# Nanobody against a Kaiserbacteria polysaccharide deacetylase: edits at an aromatic, mostly uncharged site

The target is a polysaccharide deacetylase from Candidatus Kaiserbacteria, possibly one domain of the full protein. The chosen site poses a chemical problem: it is crowded with aromatic rings, which reward close, greasy contact, yet it also holds an acidic residue and polar groups that need partners. A binder has to satisfy both. All structures and all effects on binding described here are computed by a model, and none has been measured in a laboratory.

Target sequence: MNSKGNYPNPKNSIKMIGSGKPAHLFGGKIPVTFGATYGFRAYTDSQSLSSGEVGFYIDEYDQGGNWISGKWLGGFTNKNVIDKAYAFTPTLESVKSIALQVYMTASSRGHVFIDNIEFFSR

Starting nanobody: QVQLVESGGGLVQTGGSLRLSCAASGRTDRIRIMGWFRQAPGKEREFVSSINTGNGRTFYANSVKGRFTISRDNAKNTVYLQMNSLKAEDTAVYYCAAALTGYGLLNDPDEYYYWGQGTQVTVSS

A model of the two together, with the target as the first chain:
Amino acid sequence: MNSKGNYPNPKNSIKMIGSGKPAHLFGGKIPVTFGATYGFRAYTDSQSLSSGEVGFYIDEYDQGGNWISGKWLGGFTNKNVIDKAYAFTPTLESVKSIALQVYMTASSRGHVFIDNIEFFSR
Amino acid sequence: QVQLVESGGGLVQTGGSLRLSCAASGRTDRIRIMGWFRQAPGKEREFVSSINTGNGRTFYANSVKGRFTISRDNAKNTVYLQMNSLKAEDTAVYYCAAALTGYGLLNDPDEYYYWGQGTQVTVSS
């Protein structure tokens, strides 16, 4: 049975604006158990993205909160409106928490709206 | 909210060595990649070397492989570039830079979020 709730950071509505520099939005850490699969779901509106890429990255942290690694979940390079879920399984036993990062490349122009970010576990 | 401060540049003869340091301060917990770039007069800024702060993996531009070594002191948030067998073509301003993602090899300077002021390295015969 999955548990579901709003992802605590960032807020419900996000606007990522392409400026010629990379943009990063860091979510809050969520405790995880090695071997379990987790999910993030988000509504993404890239209809005003004219170039570049915006997407989601999972940062993995150890027991002390030190960054271990990051994994790309996927992104958008085209104009679209998508409500999509992403699955993630911690890659190492030393991973004790994860956090979502929204990443917009330096080459990106225009903007992207991201909304209704949800976290769930199995 | 991150400051990067380079040191260790200077004048050195061909075949000599220098060690550059880059001290990071502030909100350093979000730094994923520390990199070194260099820019010679009339040239574009070019990638030299990088290190992943999570797993310590290193990357080098072909022009410096075997001569330069990047390393990191995690406790001090400091990255070093040991430069051996220096050549005239290594003359440049060397910049420390930090990226906030660990996705792939980041050899494009535009993808680095924080930059130091640079330190001059001059290799003379």
């Amino acid at each position: 049975m999955n548990s579901k709730g709003n992802y605590p950071n960032p807020k419900n509505s996000i606007k990522m604006i392409g400026s010629g520099k990379p943009a990063h939005l860091f979510g809050g850490k969520i405790p995880v158990t090695f071997g379990a699969t987790y999910g993030f779901r988000a509504y993404t509106d890239s209809q005003s993205l004219s170039s570049g890429e915006v997407g989601f990255y999972i940062d993995e942290y150890d027991q002390g909160g030190n960054w271990i690694s990051g994994k790309w979940l996927g992104g958008f390079t085209n104009k679209n409106v998508i409500d999509k879920a992403y699955a993630f399984t911690p890659t190492l036993e030393s991973v004790k928490s994860i956090a979502l990062q929204v990443y917009m490349t330096a080459s990106s122009r225009g903007h992207v709206f991201i909304d209704n970010i949800e976290f769930f576990s199995r | 909210q991150v400051q990067l401060v380079e040191s260790g540049g200077g004048l050195v003869q061909t075949g000599g060595s220098l060690r550059l340091s880059c001290a990071a301060s502030g909100r350093t917990d979000r730094i994923r990649i520390m990199g070194w770039f260099r820019q010679a007069p009339g040239k574009e800024r070019e990638f030299v070397s990088s290190i992943n702060t999570g797993n310590g993996r290193t990357f080098y531009a072909n022009s410096v492989k075997g001569r330069f070594t990047i390393s990191r002191d995690n406790a001090k948030n400091t990255v070093y570039l040991q430069m051996n067998s220096l050549k005239a073509e290594d003359t440049a301003v060397y910049y420390c830079a930090a990226a906030l993602t660990g996705y792939g090899l980041l050899n494009d300077p535009d993808e680095y979020y924080y930059w130091g002021q640079g330190t001059q390295v001059t290799v003379s015969s």

Residues are numbered sequentially along each chain, not by an antibody scheme. In the starting model, the binder's first loop brings R30 to the target's F26, and R32 to D59, Y61 and W67. In the second loop, N52 rests on W67. The long third loop does the rest: L100 on H24 and F26, T101 on Y103, Y103 on Y57 and W72, E111 around Y103 to A106, and Y113 on H24. The backbones of L100 and G102 also hydrogen-bond to the target's Q101 and Y57.

## Round 1: T53I and G54L

Mutant: T53I with G54L; classification: strongly affinity-reducing, by prediction. The parent sequence stays. Both residues sit in the binder's second loop, where T53 and G54 only graze the target's W67, and G54 also I68. With I53 and L54 in place, the model finds no placement it can trust. A likely reason is that two larger side chains crowd a spot where small ones just fit, though the pair can't be separated here.

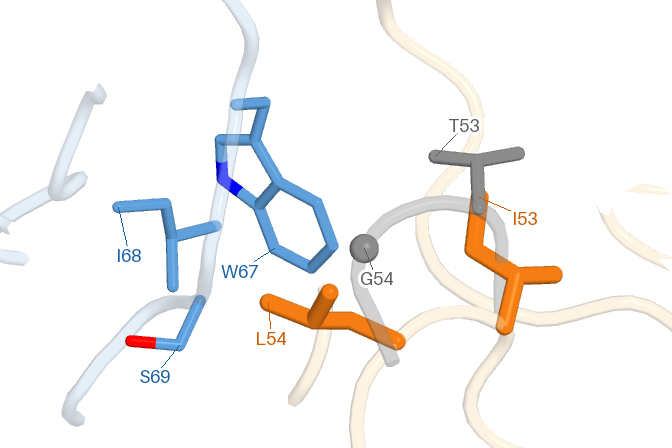
Close-up of T53I and G54L, with the old side chains in gray, the new ones in orange and the target's W67, I68 and S69 in blue. In every panel, a dashed line is a polar contact in that particular model; the text follows the consensus of the predictions, so the two can differ.

## Round 2: G102L and Y103F

With G102L and Y103F applied, binding to the target is presumably much reduced, and the parent sequence is kept. Both edits fall in the third loop. L102 keeps the backbone hydrogen bond to the target's Y57 and adds contact with W67. F103 still covers Y57 and W72 and also reaches E53, Y103 and T105, while the binder's Y113 gains P22. On contacts alone this looks like an improvement, so they don't explain the result, and neither edit can be singled out.

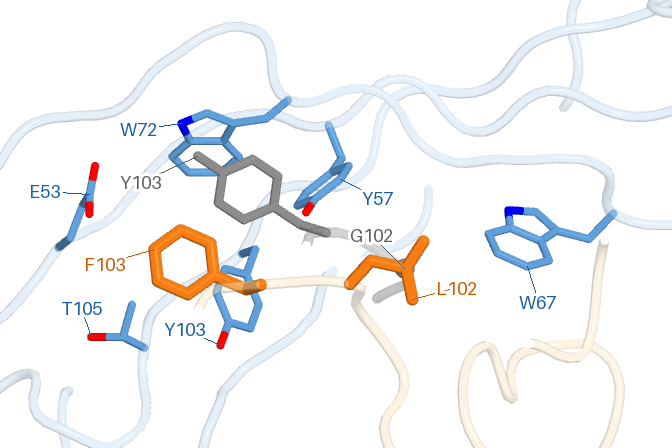
Close-up of G102L and Y103F beside the target's E53, Y57, W67, W72, Y103 and T105.

## Round 3: T53V, G54I and T101I

T53V, G54I and T101I in the binder: likely a far poorer binder than the parent sequence, which stands. The second-loop edits again put branched, greasy side chains where T53 and G54 lightly meet W67. The third-loop edit replaces T101, which rests on the target's Y103, with a larger hydrophobic residue. None of the three new side chains gets a reliable position. The second-loop pair resembles the one in round 1, so it is a reasonable suspect, but this round alone can't clear T101I.

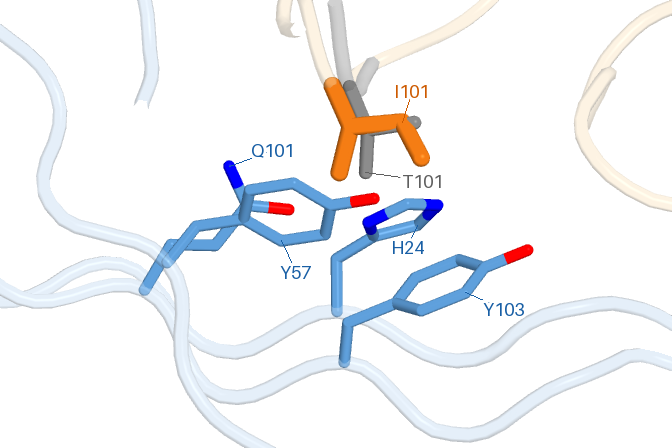
Close-up of T101I in the third loop, with the target's H24, Y57, Q101 and Y103.

## Round 4: G102A and E111L

For the G102A and E111L variant, predicted affinity for the target relative to the parent sequence rises, and this design becomes the new parent sequence. A102 preserves the backbone hydrogen bond to the target's Y57. E111 had hydrogen bonds to Y103 and to the backbone of A106, and L111 gives these up for light contact with P22 and Y103. Nearby, the binder's D110 now meets A106 and Y113 meets P22. One possible reason is that leucine avoids the cost of burying a charge, but the two edits arrive together and share any credit.

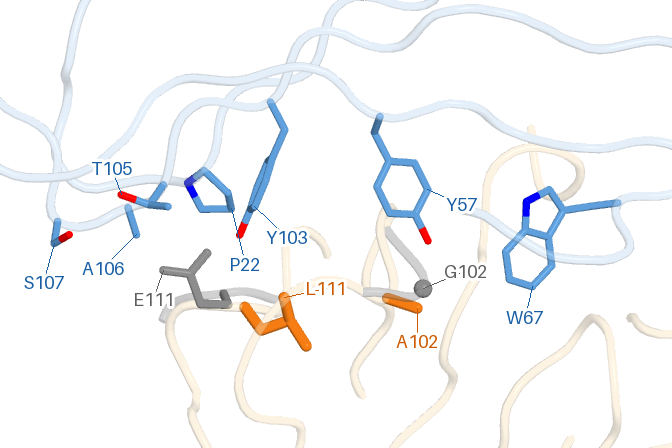
Close-up of G102A and E111L near the target's P22, Y57, W67, Y103, T105, A106 and S107.

## Round 5: T101V

Swap in T101V and the binder ends up, by prediction, binding just like the parent sequence, which is retained. In this parent, T101 touches the target's H24 and Y103. V101 keeps both and adds Y57, and the neighboring A102 picks up W67. Valine is about the size of threonine but lacks its hydroxyl, which probably explains why it fits the same space among the rings without much change.

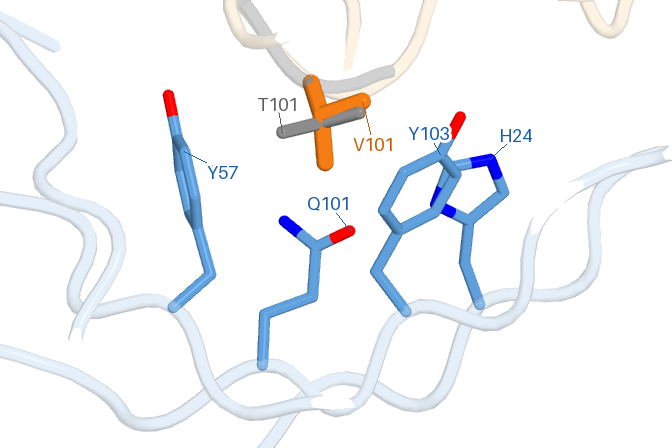
Close-up of T101V, with the target's H24, Y57, Q101 and Y103.

## Round 6: T101V, L105G and D108N

Mutant: T101V with L105G and D108N; classification: affinity-enhancing, by prediction. All three edits are carried forward in a new parent sequence. V101 again meets the target's H24, Y57 and Y103. Positions 105 and 108 lie further along the third loop and have no steady contact with the target, before or after. Since T101V alone came out level, the gain probably involves L105G, D108N or the combination. The contacts don't show how; an effect on the loop itself is possible.

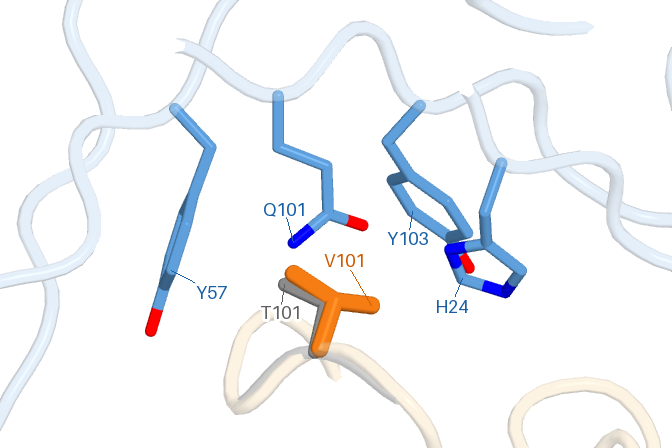
Close-up of T101V as it appears in this three-edit variant, with the target's H24, Y57, Q101 and Y103.

## Round 7: R30G

With R30G applied, binding to the target is presumably much reduced, so the parent sequence remains. R30, in the first loop, lays its long side chain against the target's F26. Glycine has no side chain to do this, and the contact disappears. Elsewhere, the binder's Y103 trades a hydrogen bond to W72 for one to E53, and D110 gains contact and a hydrogen bond with T105. These gains apparently don't make up for the lost cover over F26.

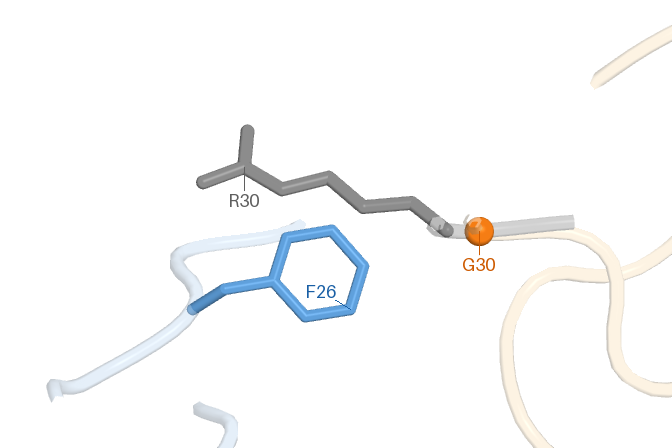
Close-up of R30G beside the target's F26.

## Round 8: R32M

R32M in the binder: likely a far poorer binder than the parent sequence, which is unchanged. R32 does several jobs in the first loop: it forms a salt bridge with the target's D59, hydrogen-bonds to Y61 and rests on W67. M32 is also long and could in principle cover a ring, but it carries no charge to pair with D59. That loss is the likely reason the model can't settle the new side chain.

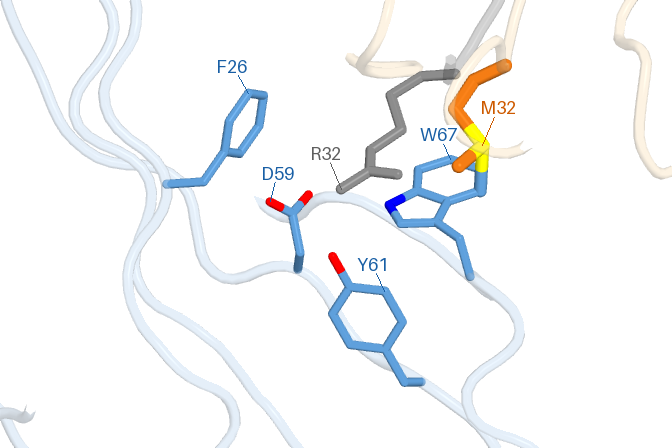
Close-up of R32M, with the target's F26, D59, Y61 and W67.

## Round 9: G54D

For the G54D variant, predicted affinity for the target relative to the parent sequence falls sharply, and the parent sequence is kept. D54 actually touches more than G54 did, settling on the target's W67 and S69. The cost shows up elsewhere: N52 loses W67, V101 loses H24 and the binder's Y103 loses Y57. D110 gains bonds and contacts around T105 to S107. A plausible reading is that even a modest side chain at 54 disturbs the better contacts around it.

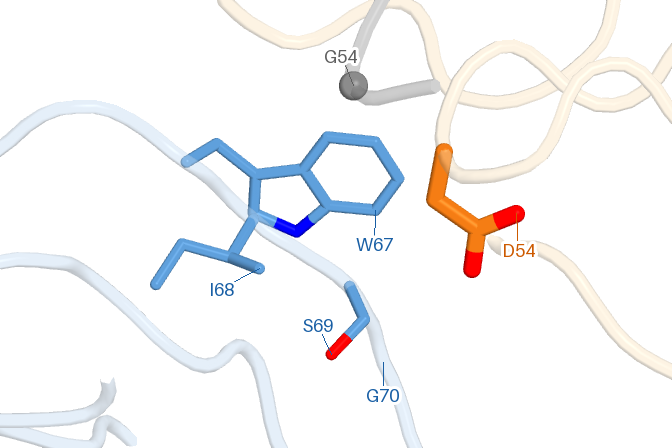
Close-up of G54D, with the target's W67, I68, S69 and G70.

## Round 10: R32D

Swap in R32D and the binder ends up a much weaker binder, by prediction; the parent sequence holds. The edit reverses the charge at the residue that pairs with the target's D59. Two acidic groups should repel each other, and the short aspartate can't replace arginine's broad contact with W67. The model gives D32 no dependable position.

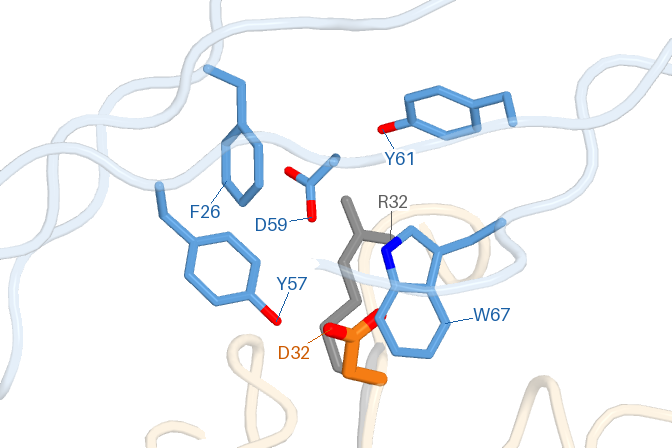
R32D laid onto the earlier design's pose, with the target's F26, Y57, D59, Y61 and W67.

## Round 11: Y103V

Mutant: Y103V; classification: affinity-neutral, by prediction. The parent sequence keeps its tyrosine. The binder's Y103 rests on the target's Y57, W72 and Y103 and hydrogen-bonds to W72. V103 loses the hydrogen bond but still touches all three rings, while V101 gains Q101 and D110 gains T105. Hydrophobic contact probably matters more here than the hydroxyl.

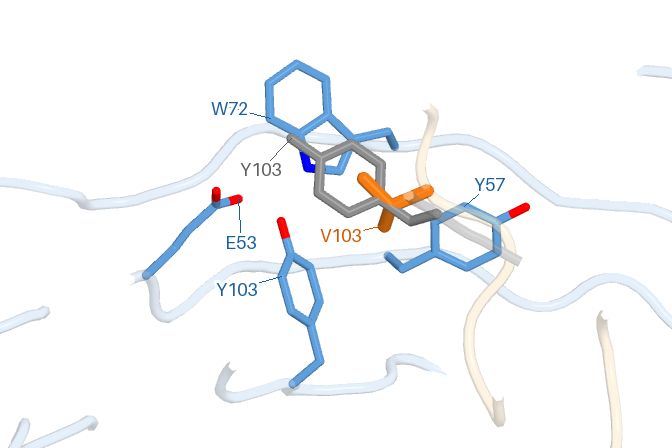
Close-up of Y103V, with the target's E53, Y57, W72 and Y103.

## Round 12: R32T and Y103N

With R32T and Y103N applied, binding to the target is presumably much reduced, and the parent sequence stays. T32 is short and uncharged, so it can't form the salt bridge with the target's D59. N103 puts a polar group among Y57, W72 and Y103. Neither new side chain is placed with confidence. Other replacements of R32 fail on their own, so R32T may be enough to explain the drop, which leaves the effect of Y103N unknown.

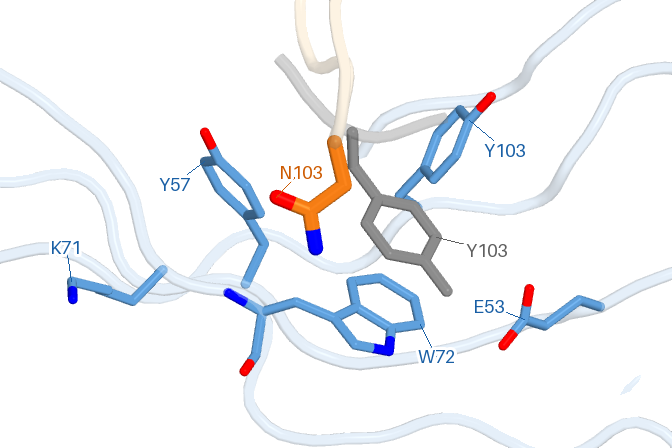
Y103N laid onto the earlier design's pose, with the target's E53, Y57, K71, W72 and Y103.

## Round 13: Y103G

Y103G in the binder: likely a poorer binder than the parent sequence, which is retained. G103 keeps only a faint touch on the target's Y57, losing W72 and Y103, and V101 also lets go of H24. D110 gains contacts and hydrogen bonds at T105 and A106. Set beside Y103V, this suggests that position 103 needs some side-chain bulk to cover the rings.

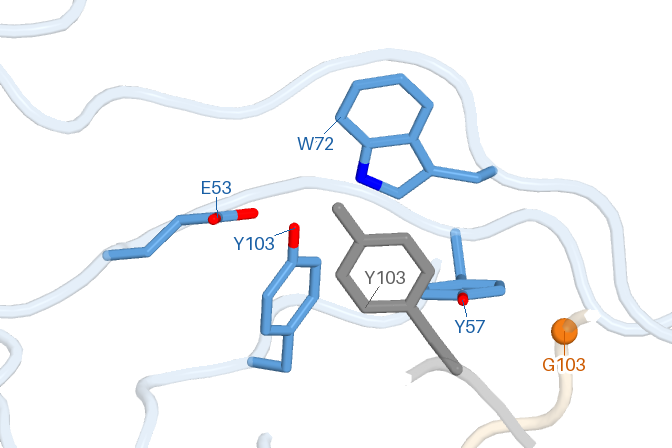
Close-up of Y103G, with the target's E53, Y57, W72 and Y103.

## Round 14: L100F

For the L100F variant, predicted affinity for the target relative to the parent sequence falls, and L100 is kept. F100 has the same contacts as leucine: H24, F26 and a backbone hydrogen bond to Q101. The contacts therefore don't explain the loss. The larger, flatter ring may simply fit less well.

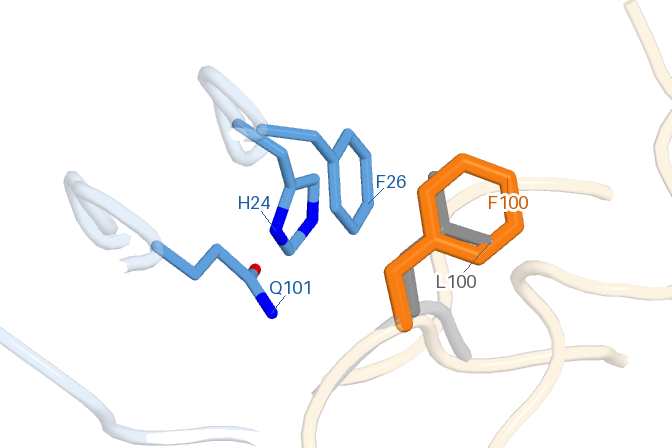
Close-up of L100F, with the target's H24, F26 and Q101.

## Round 15: V101I

Swap in V101I and the binder ends up a stronger binder, by prediction, and becomes the parent sequence. I101 keeps V101's contacts with the target's H24, Y57 and Y103 and adds Q101. The binder's Y103 also gains a hydrogen bond to E53. The extra carbon probably fills space between the rings a little better. It also suggests that isoleucine at 101 was not the main fault in round 3.

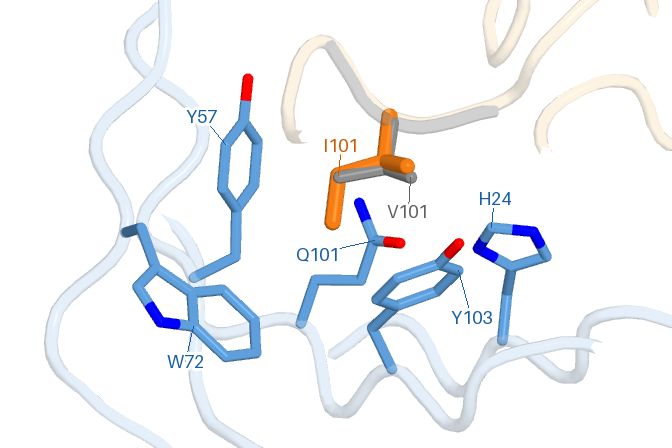
Close-up of V101I, with the target's H24, Y57, W72, Q101 and Y103.

## The final design

The best design is the one from round 15. It differs from the start by T101I, G102A, L105G, D108N and E111L, and is predicted to bind far better, with a confidently modelled interface.

Final nanobody: QVQLVESGGGLVQTGGSLRLSCAASGRTDRIRIMGWFRQAPGKEREFVSSINTGNGRTFYANSVKGRFTISRDNAKNTVYLQMNSLKAEDTAVYYCAAALIAYGGLNNPDLYYYWGQGTQVTVSS

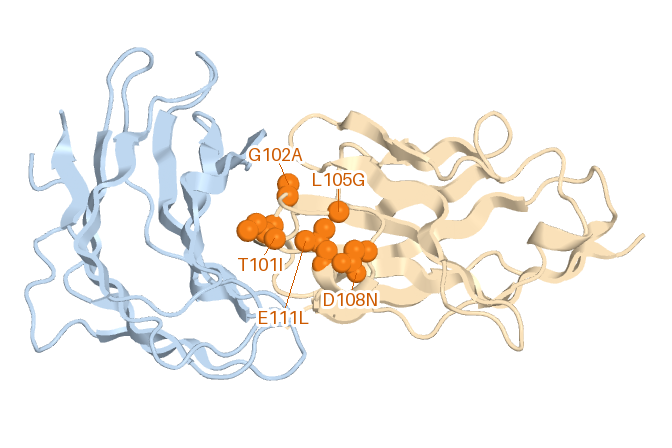
The whole final complex, with the target in pale blue, the binder in pale orange and the side chains that differ from the start as orange spheres.

## What this target wants from a binder

The predictions favor arginine at 32 above all: it answers the target's D59, and every replacement tried there does badly, although threonine was tested only alongside Y103N. R30 also looks worth keeping for its cover over F26, though only glycine was tried.

In the third loop, the predictions favor medium-sized hydrophobic side chains against the rings. At 100, leucine beats phenylalanine. At 101, threonine and valine come out level, and isoleucine improves on valine. At 103, tyrosine and valine are equivalent and glycine is worse; phenylalanine and asparagine were tried only with other edits, so they remain open.

Some lessons are less certain. Alanine at 102 and leucine at 111 improved the design as a pair, as did L105G and D108N in company with T101V, so their separate effects are unknown. Leucine at 102 appears only in a failed pair.

What to avoid is clearer: losing or reversing the charge at 32, stripping 103 down to glycine, and adding bulk or charge at the tip of the second loop. G54D fails alone, while changes at T53 were always paired with one at G54. A new contact there is no bargain if it loosens the ones already holding W67, H24 and Y57.